Reading the interface of a minibinder against a TIGR03085 family protein

The starting design is a 64-residue, three-helix minibinder that sits against a TIGR03085 family protein mainly through its second and third helices.

Starting design: NNPYEKMSPEERGYLQMATAVLLLIEGDLMPGDAEDATLDAIENGKSPEAKFAARAFAEYARSI

Target: MDTQSNSGPAGSADQANPARAERRLLCDALVESGPEAPTLCAGWTTADLAAHLVVREGRPDTWPGMALRPLGFHTERVRRRTKRVTPFPQLVERIREGPPKWSLYALPGADKSANTVEYFVHHEDIRRAVPDWTPRELPPGLEEVLWRRLKIARFVLRKVSVEVTLVRPDGKTLRVGKGARAARVHGPIGELVLWALGRCDVAQVRFTGDAEAVEVLRQESWRL

Structure prediction before any mutation:
């Protein structure tokens, strides 16, 4: 996780596009863990996760199934086939190479925004699946992208009927829920992202506010 | 095996619109004020289009 402002073009590209740095770290974690290690994604080993990333970036026909759960069976079928027919080292190398040039995920904005979140979250899904994990320091460039993407959390939280405010360490806030009772979720930006995207058991966040509202947010039902 | 064949024409239209909006937002192709206004309209909207988009965005976020 070293950021070096004085590095050559590769280092400067990493600072400008956090997705490249996170992709590299995720791939290193995949190689180190091997194909059968656990992840925080229920039912997925590292091989399942690797196949997911290859499919996400290389199979645009699966994108609707990522946005609409009733269409998800096609996405799952393609992922399972990819895992079955592709050796794990080859899956890792395809991820390392980045999205194909013809993919929508290769567009610079999509790579910088959507891919950064995807790689960050799934890198943590590997890291935090072991008992002695520790949080890492995140570069400011990565944190800025993650914070901007937290706006989508309003849709994940739309059913809880709680006014939820995310509070970052410098005091900046983002409202991501609606309701008569209010709660605040405090933590570093990366922890807020992990919490909002369903990794509540490992996200290091703190709650304040209405006790009933906080209790709703501690329940797993809002994540489903 | 076309996933769209299971959707009504109306639902396909909603999916296409929601996907296009999501791609503009995810691709950082929408000005910040327009992005915020669009997200507010989808979150607070009562129309079938807005409700469909809100659900699609939620499922997308859960797919991560």
């Amino acid at each position: 996780m070293d950021t070096q402002s004085n590095s050559g073009p590769a280092g400067s590209a990493d600072q400008a596009n956090p997705a490249r740095a996170e992709r590299r770290l995720l791939c290193d974690a995949l190689v180190e863990s091997g194909p059968e290690a656990p992840t925080l994604c229920a039912g997925w080993t590292t091989a399942d996760l690797a196949a997911h990333l290859v499919v996400r970036e290389g199979r645009p026909d699966t994108w609707p199934g990522m946005a609409l759960r009733p269409l998800g069976f096609h996405t799952e079928r393609v992922r399972r086939r990819t895992k079955r027919v592709t050796p794990f080292p080859q899956l890792v190398e395809r991820i390392r190479e980045g999205p194909p040039k013809w993919s929508l995920y290769a567009l610079p904005g999509a790579d910088k925004s959507a891919n950064t979140v995807e790689y960050f979250v799934h890198h943590e899904d590997i890291r935090r699946a072991v008992p002695d994990w520790t949080p890492r320091e995140l570069p400011p460039g990565l944190e800025e992208v993650l914070w901007r993407r937290l706006k989508i959390a309003r849709f994940v939280l739309r059913k809880v009927s709680v006014e939820v405010t995310l509070v970052r360490p410098d005091g900046k806030t983002l409202r991501v829920g609606k309701g008569a009772r209010a709660a605040r979720v405090h933590g570093p930006i990366g922890e807020l992202v992990l919490w909002a995207l369903g990794r509540c058991d490992v996200a290091q966040v703190r709650f304040t506010g209405d006790a009933e509202a906080v209790e709703v947010l501690r329940q797993e039902s809002w994540r489903l | 095996n076309n996933p769209y064949e299971k959707m009504s024409p109306e639902e396909r239209g909603y999916l296409q619109m929601a996907t296009a909006v999501l791609l503009l937002i995810e691709g950082d192709l929408m000005p910040g004020d327009a992005e915020d206004a669009t997200l507010d309209a989808i979150e607070n909207g009562k129309s079938p289009e807005a409700k469909f988009a809100a659900r699609a965005f939620a499922e997308y976020a859960r797919s991560i």

Acidic side chains on binder helix 2 pair with target Arg148, Lys151 and Arg154. Nonpolar residues from helices 2 and 3 surround target Phe155, and the binder's terminal Ile64 rests against target Glu118, Val121 and Leu197. All structures, and the outcomes drawn from comparing them, are computed rather than measured. Each candidate is made from the incumbent, the best design so far.

1. If swapping glutamate 26 to alanine and alanine 58 to tyrosine were the only difference, would binding stay the same? No, it is predicted to fall sharply. No reliable placement emerges. Alanine cannot keep Glu26's salt bridge to target Arg149, and tyrosine may crowd target Phe155, but either swap could be responsible.

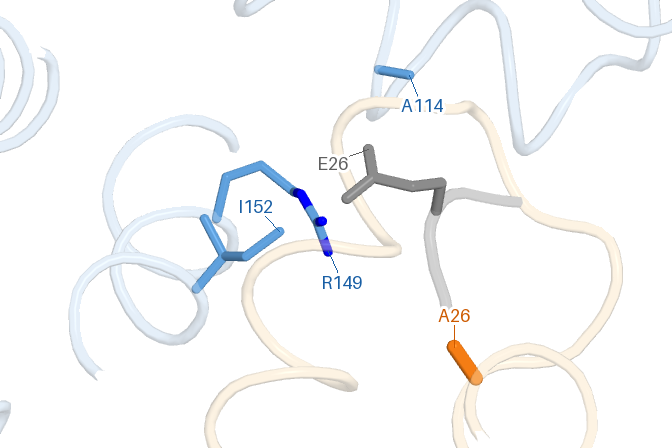
Glutamate 26 to alanine, overlaid on the earlier pose, with the old side chain gray, the new orange, and target Ala114, Arg149 and Ile152 blue. Dashes in these pictures mark polar contacts in a single prediction; the text follows the consensus of the predictions, so the two can differ.

2. Would isoleucine 25 to glutamate, tyrosine 60 to valine and arginine 62 to glutamine make the binder better? Probably not; it looks worse. The binder shifts, position 60 trades target Ile152 for Ala67, and binder Asp28 loses its salt bridge to target Arg148. Glu25's new backbone hydrogen bond to target Arg149 apparently fails to compensate.

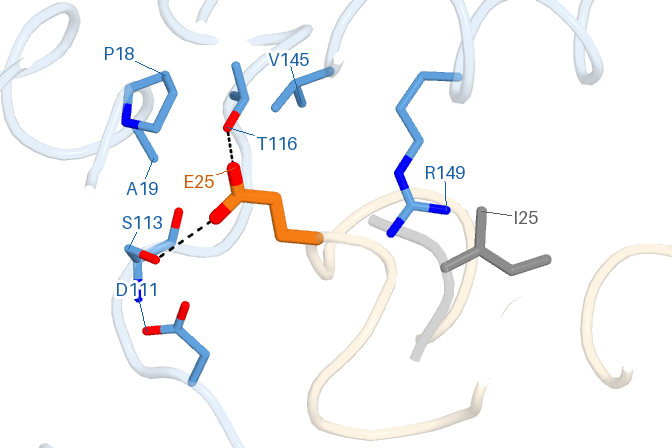
Isoleucine 25 to glutamate near target Ser113 and Arg149, with the old binder overlaid on the new pose.

3. Is the candidate with proline 3 to tryptophan, lysine 6 to leucine and aspartate 28 to glutamate a gain or a loss? Seemingly a loss in predicted binding. The longer Glu28 still pairs with target Arg148 and also reaches Gly109 and Ser113. However, position 3 leaves target His74 and Ile64 loses target Glu118, which may outweigh those additions.

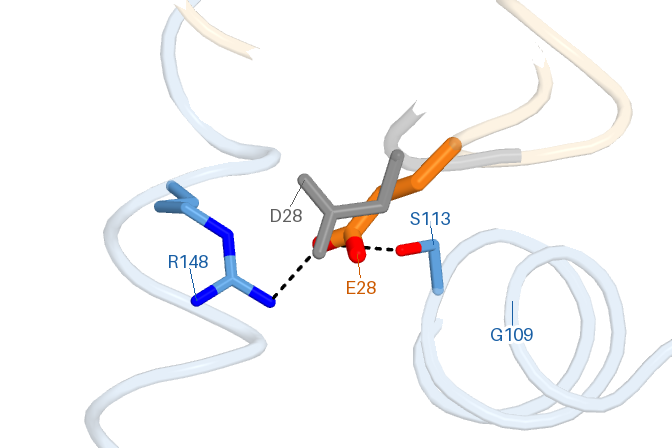
Aspartate 28 to glutamate beside target Gly109, Ser113 and Arg148.

4. Are phenylalanine 52 to tyrosine, arginine 55 to tyrosine and isoleucine 64 to asparagine likely to strengthen binding? No, they are expected to weaken it greatly, leaving its placement uncertain. Polar asparagine may suit target Val121 and Leu197 poorly, though the helix 3 swaps near target Ala67 and Leu68 could also matter.

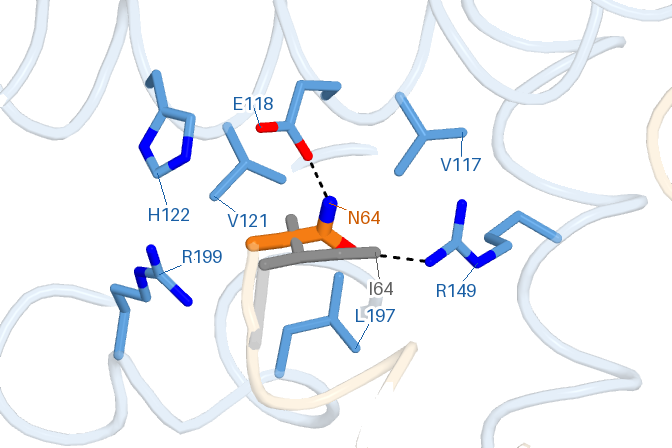
Isoleucine 64 to asparagine with target Glu118, Val121 and Leu197.

5. Does the design bind better with asparagine 44 to leucine and alanine 56 to glycine? No, it is modelled as far worse, with no dependable fit. Leucine's side chain cannot replace Asn44's hydrogen bond to target Lys178, and flexible glycine may loosen helix 3.

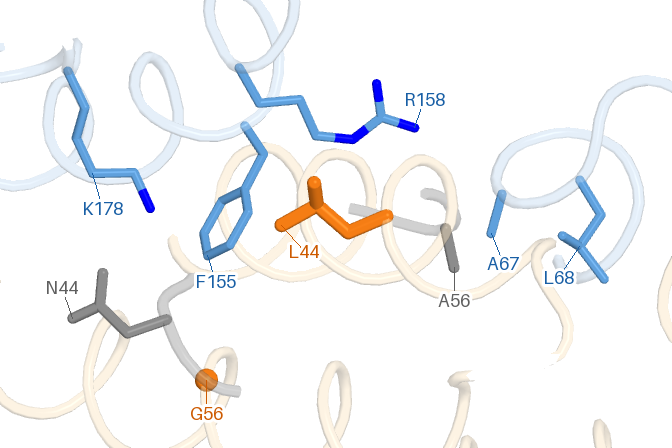
Asparagine 44 to leucine and alanine 56 to glycine, overlaid on the earlier pose near target Ala67, Leu68 and Lys178.

6. What verdict would you give alanine 58 to tyrosine with isoleucine 64 to methionine? Very unfavourable; predicted binding drops steeply, and no clear arrangement appears. Both candidates containing Tyr58 fare badly, consistent with crowding at target Phe155, but this one also alters the terminal side chain.

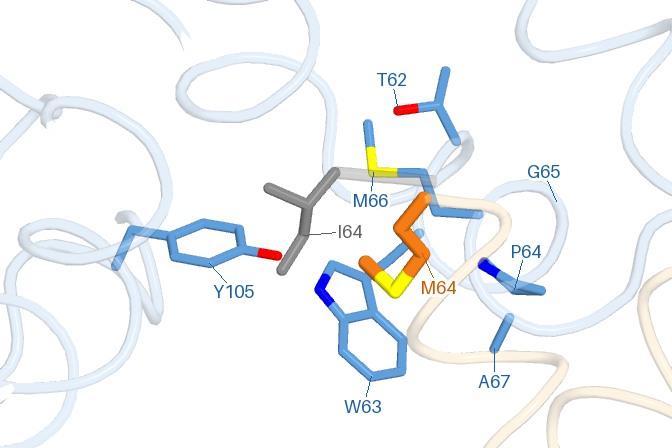
Isoleucine 64 to methionine, overlaid on the earlier pose, with target Trp63, Met66 and Tyr105.

7. With only lysine 6 to tryptophan, asparagine 44 to phenylalanine and serine 63 to histidine, would binding remain the same? No, it is predicted to decrease greatly. The new contacts are uncertain, but the swaps replace two small hydrogen-bonding residues, Asn44 at target Lys178 and Ser63 at the backbone of target Met66, with rings that may not fit.

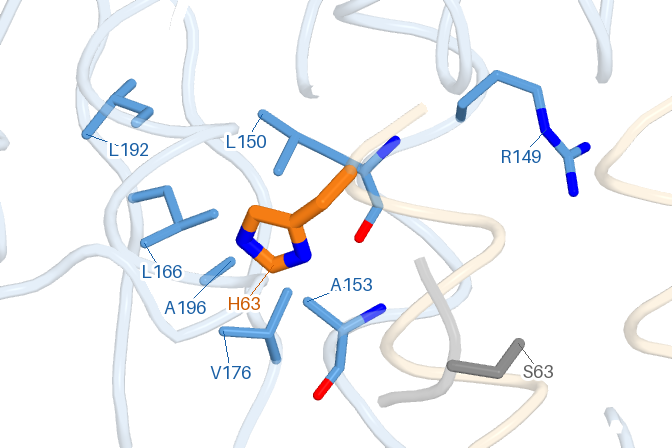
Serine 63 to histidine, overlaid on the earlier pose, with target Arg149, Leu150 and Ala153.

8. Would asparagine 2 to aspartate and glycine 27 to leucine improve the binder? Probably not; it looks unchanged, so the starting design remains the incumbent. Asp2 meets target Phe73, and Leu27 lies against target Leu104, Tyr105 and Ala110, while binder Leu39 loses target Arg154. Extra contacts need not bring a gain.

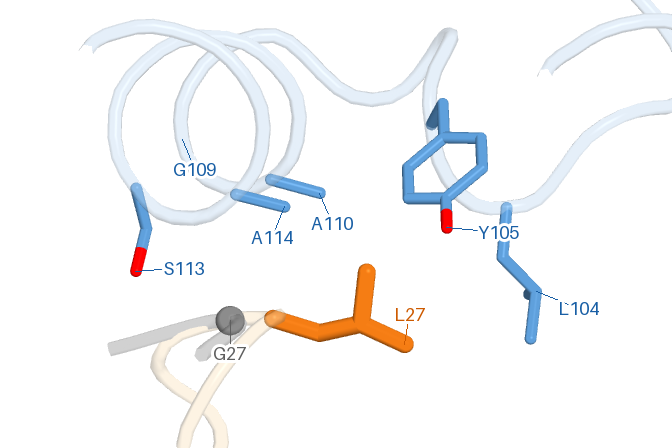
Glycine 27 to leucine beside target Leu104, Tyr105 and Ala110.

9. In your view, is tyrosine 14 to arginine with leucine 29 to arginine a gain or a loss? Seemingly a gain in predicted binding, and both swaps enter the incumbent. Where Leu29 has no lasting contact, Arg29 touches target Leu107 and Ala110 and hydrogen-bonds to the Pro108 backbone. Its long stem and polar tip plausibly suit this loop. Along helix 1, Thr19 and Leu23 gain target Asp61 and Pro60. Arg14 finds no stable partner, though it may help indirectly.

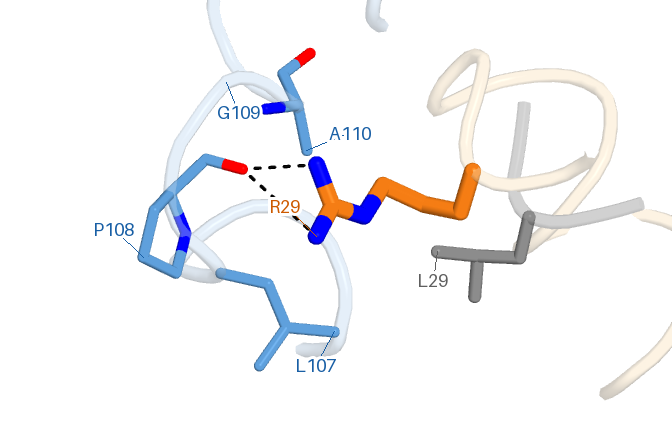
Leucine 29 to arginine beside target Leu107, Pro108 and Ala110.

10. Are leucine 15 to isoleucine and glutamate 26 to glutamine likely to strengthen binding? No, the prediction is weaker. Position 15 keeps target Pro64. The incumbent's Glu26 now lies against target Trp63 and Tyr105, whereas Gln26 meets Ala114 and hydrogen-bonds to Arg149 instead. Binder Leu22 also loses Trp63, suggesting a poorer seat for helix 1.

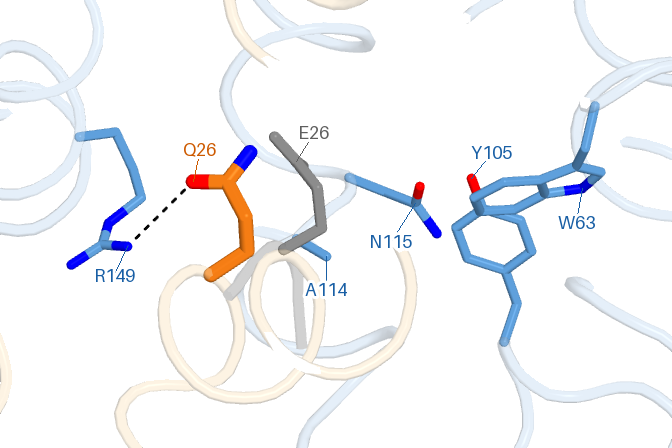
Glutamate 26 to glutamine among target Trp63, Tyr105, Ala114 and Arg149.

11. Does the design bind better with alanine 18 to valine and glutamate 26 to arginine? No, computed binding is worse. Arg26 gains a salt bridge to target Glu118 and hydrogen bonds to Asn115, but approaches the target's positive Arg56. Val18 loses alanine's contact with target Pro64. Repulsion and lost packing may both contribute.

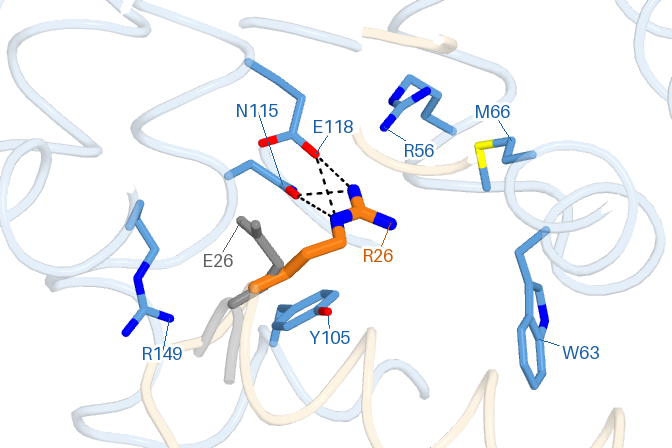
Glutamate 26 to arginine among target Arg56, Asn115 and Glu118.

12. How would you judge tyrosine 60 to glutamate with isoleucine 64 to threonine? Strongly unfavourable; predicted binding plunges, and no trustworthy placement remains. The incumbent's Tyr60 rests against target Arg56, Trp63 and Ile152. Both swaps remove nonpolar surface that this part of the target probably favors.

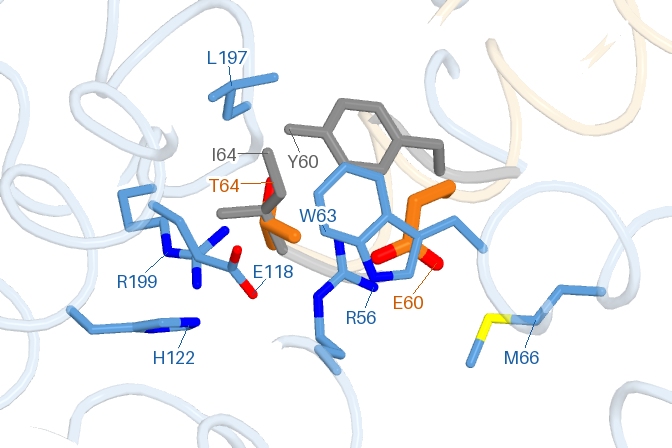
Tyrosine 60 to glutamate and isoleucine 64 to threonine, overlaid on the earlier pose near target Trp63, Glu118 and Leu197.

13. If methionine 7 to isoleucine and glutamate 59 to isoleucine were the only changes, would binding hold steady? No, a large decrease is predicted. Position 7 loses its faint contact with target Leu68 and Leu71, and position 59 keeps target Ala67 but loses Met66. Binder Pro3, Thr19 and Leu22 also lose contacts, yet these changes do not clearly explain so large a fall.

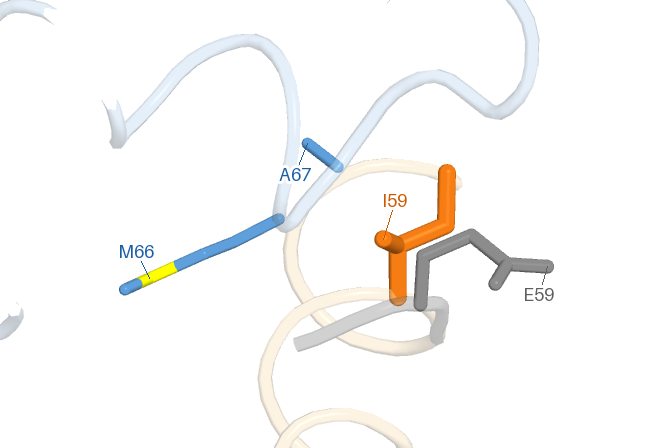
Glutamate 59 to isoleucine beside target Met66 and Ala67.

14. Would tyrosine 4 to aspartate and leucine 23 to isoleucine make a better binder? Probably not; it looks far worse. Asp4 gives up the ring's contacts with target Leu71 and His74. The binder shifts, and Ile23 keeps target Leu104 and gains Ala110 but loses Pro60, Trp63 and Tyr105. Lost hydrophobic packing is a plausible cause.

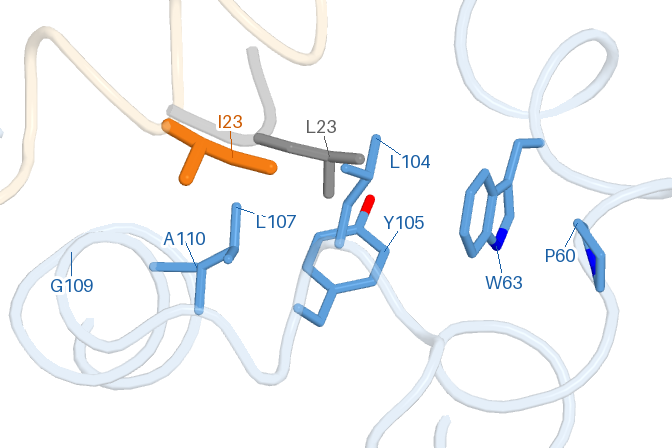
Leucine 23 to isoleucine among target Pro60, Trp63, Leu104 and Tyr105.

15. Do glycine 27 to leucine, alanine 34 to glutamate and lysine 51 to arginine amount to a gain or a loss? Seemingly a gain in modelled binding, and all three join the incumbent. The binder resettles: Leu27 makes a backbone hydrogen bond to target Arg148, Arg14 reaches target Pro60 and Pro64, and Pro9 replaces Pro3 against target Leu71. Glu34 and Arg51 hold no lasting target contact. Leu27 also appears in neutral candidate 8, so the benefit may depend on context or on the other swaps.

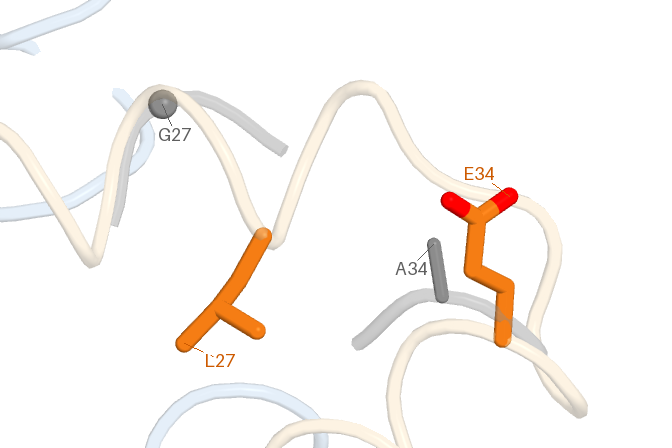
Glycine 27 to leucine and alanine 34 to glutamate, with the old binder overlaid on the new pose and no target residue near enough to draw.

16. Are alanine 18 to valine and phenylalanine 57 to leucine likely to strengthen binding? No, they are predicted to be neutral, and neither is kept. Val18 settles against target Leu104, while the smaller Leu57 keeps target Phe155 but loses Ile152. Binder Arg14 and Val21 also shed contacts, so gains and losses may cancel.

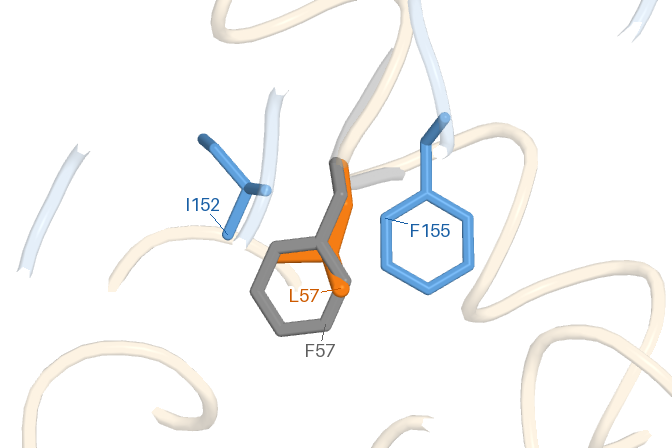
Phenylalanine 57 to leucine beside target Ile152 and Phe155.

The best design is candidate 15, carrying Arg14, Leu27, Arg29, Glu34 and Arg51. It is predicted to bind far better than the start, with a confidently modelled interface.

Final design: NNPYEKMSPEERGRLQMATAVLLLIELDRMPGDEEDATLDAIENGKSPEARFAARAFAEYARSI

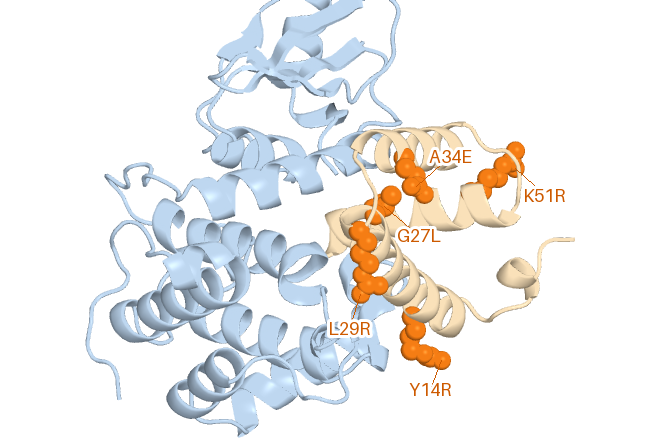
The final complex, with the target pale blue, the binder pale orange and the changed side chains as orange spheres.

The predictions favor acidic binder residues at 28, 35, 36, 40 and 43, facing target Arg148, Arg149, Lys151, Arg154 and Lys178. Beside them, nonpolar Leu39, Ile42, Ala54, Phe57 and Ala58 enclose target Phe155, with leucine apparently tolerated at 57. On helix 1, hydrophobic Val21, Leu22, Leu24 and Ile25 cover the target around Leu104 and Ala114, and arginines at 14 and 29 are favored as a pair. The best design also keeps aromatic Tyr60, hydrophobic Ile64, and small hydrogen-bonding side chains at 44 and 63.

The predictions argue against bulk at binder positions 44, 58 and 63, and against replacing Tyr4, Leu23, Glu26, Glu59, Tyr60 or Ile64. Every candidate combines swaps, so each of these single-position cautions is an inference.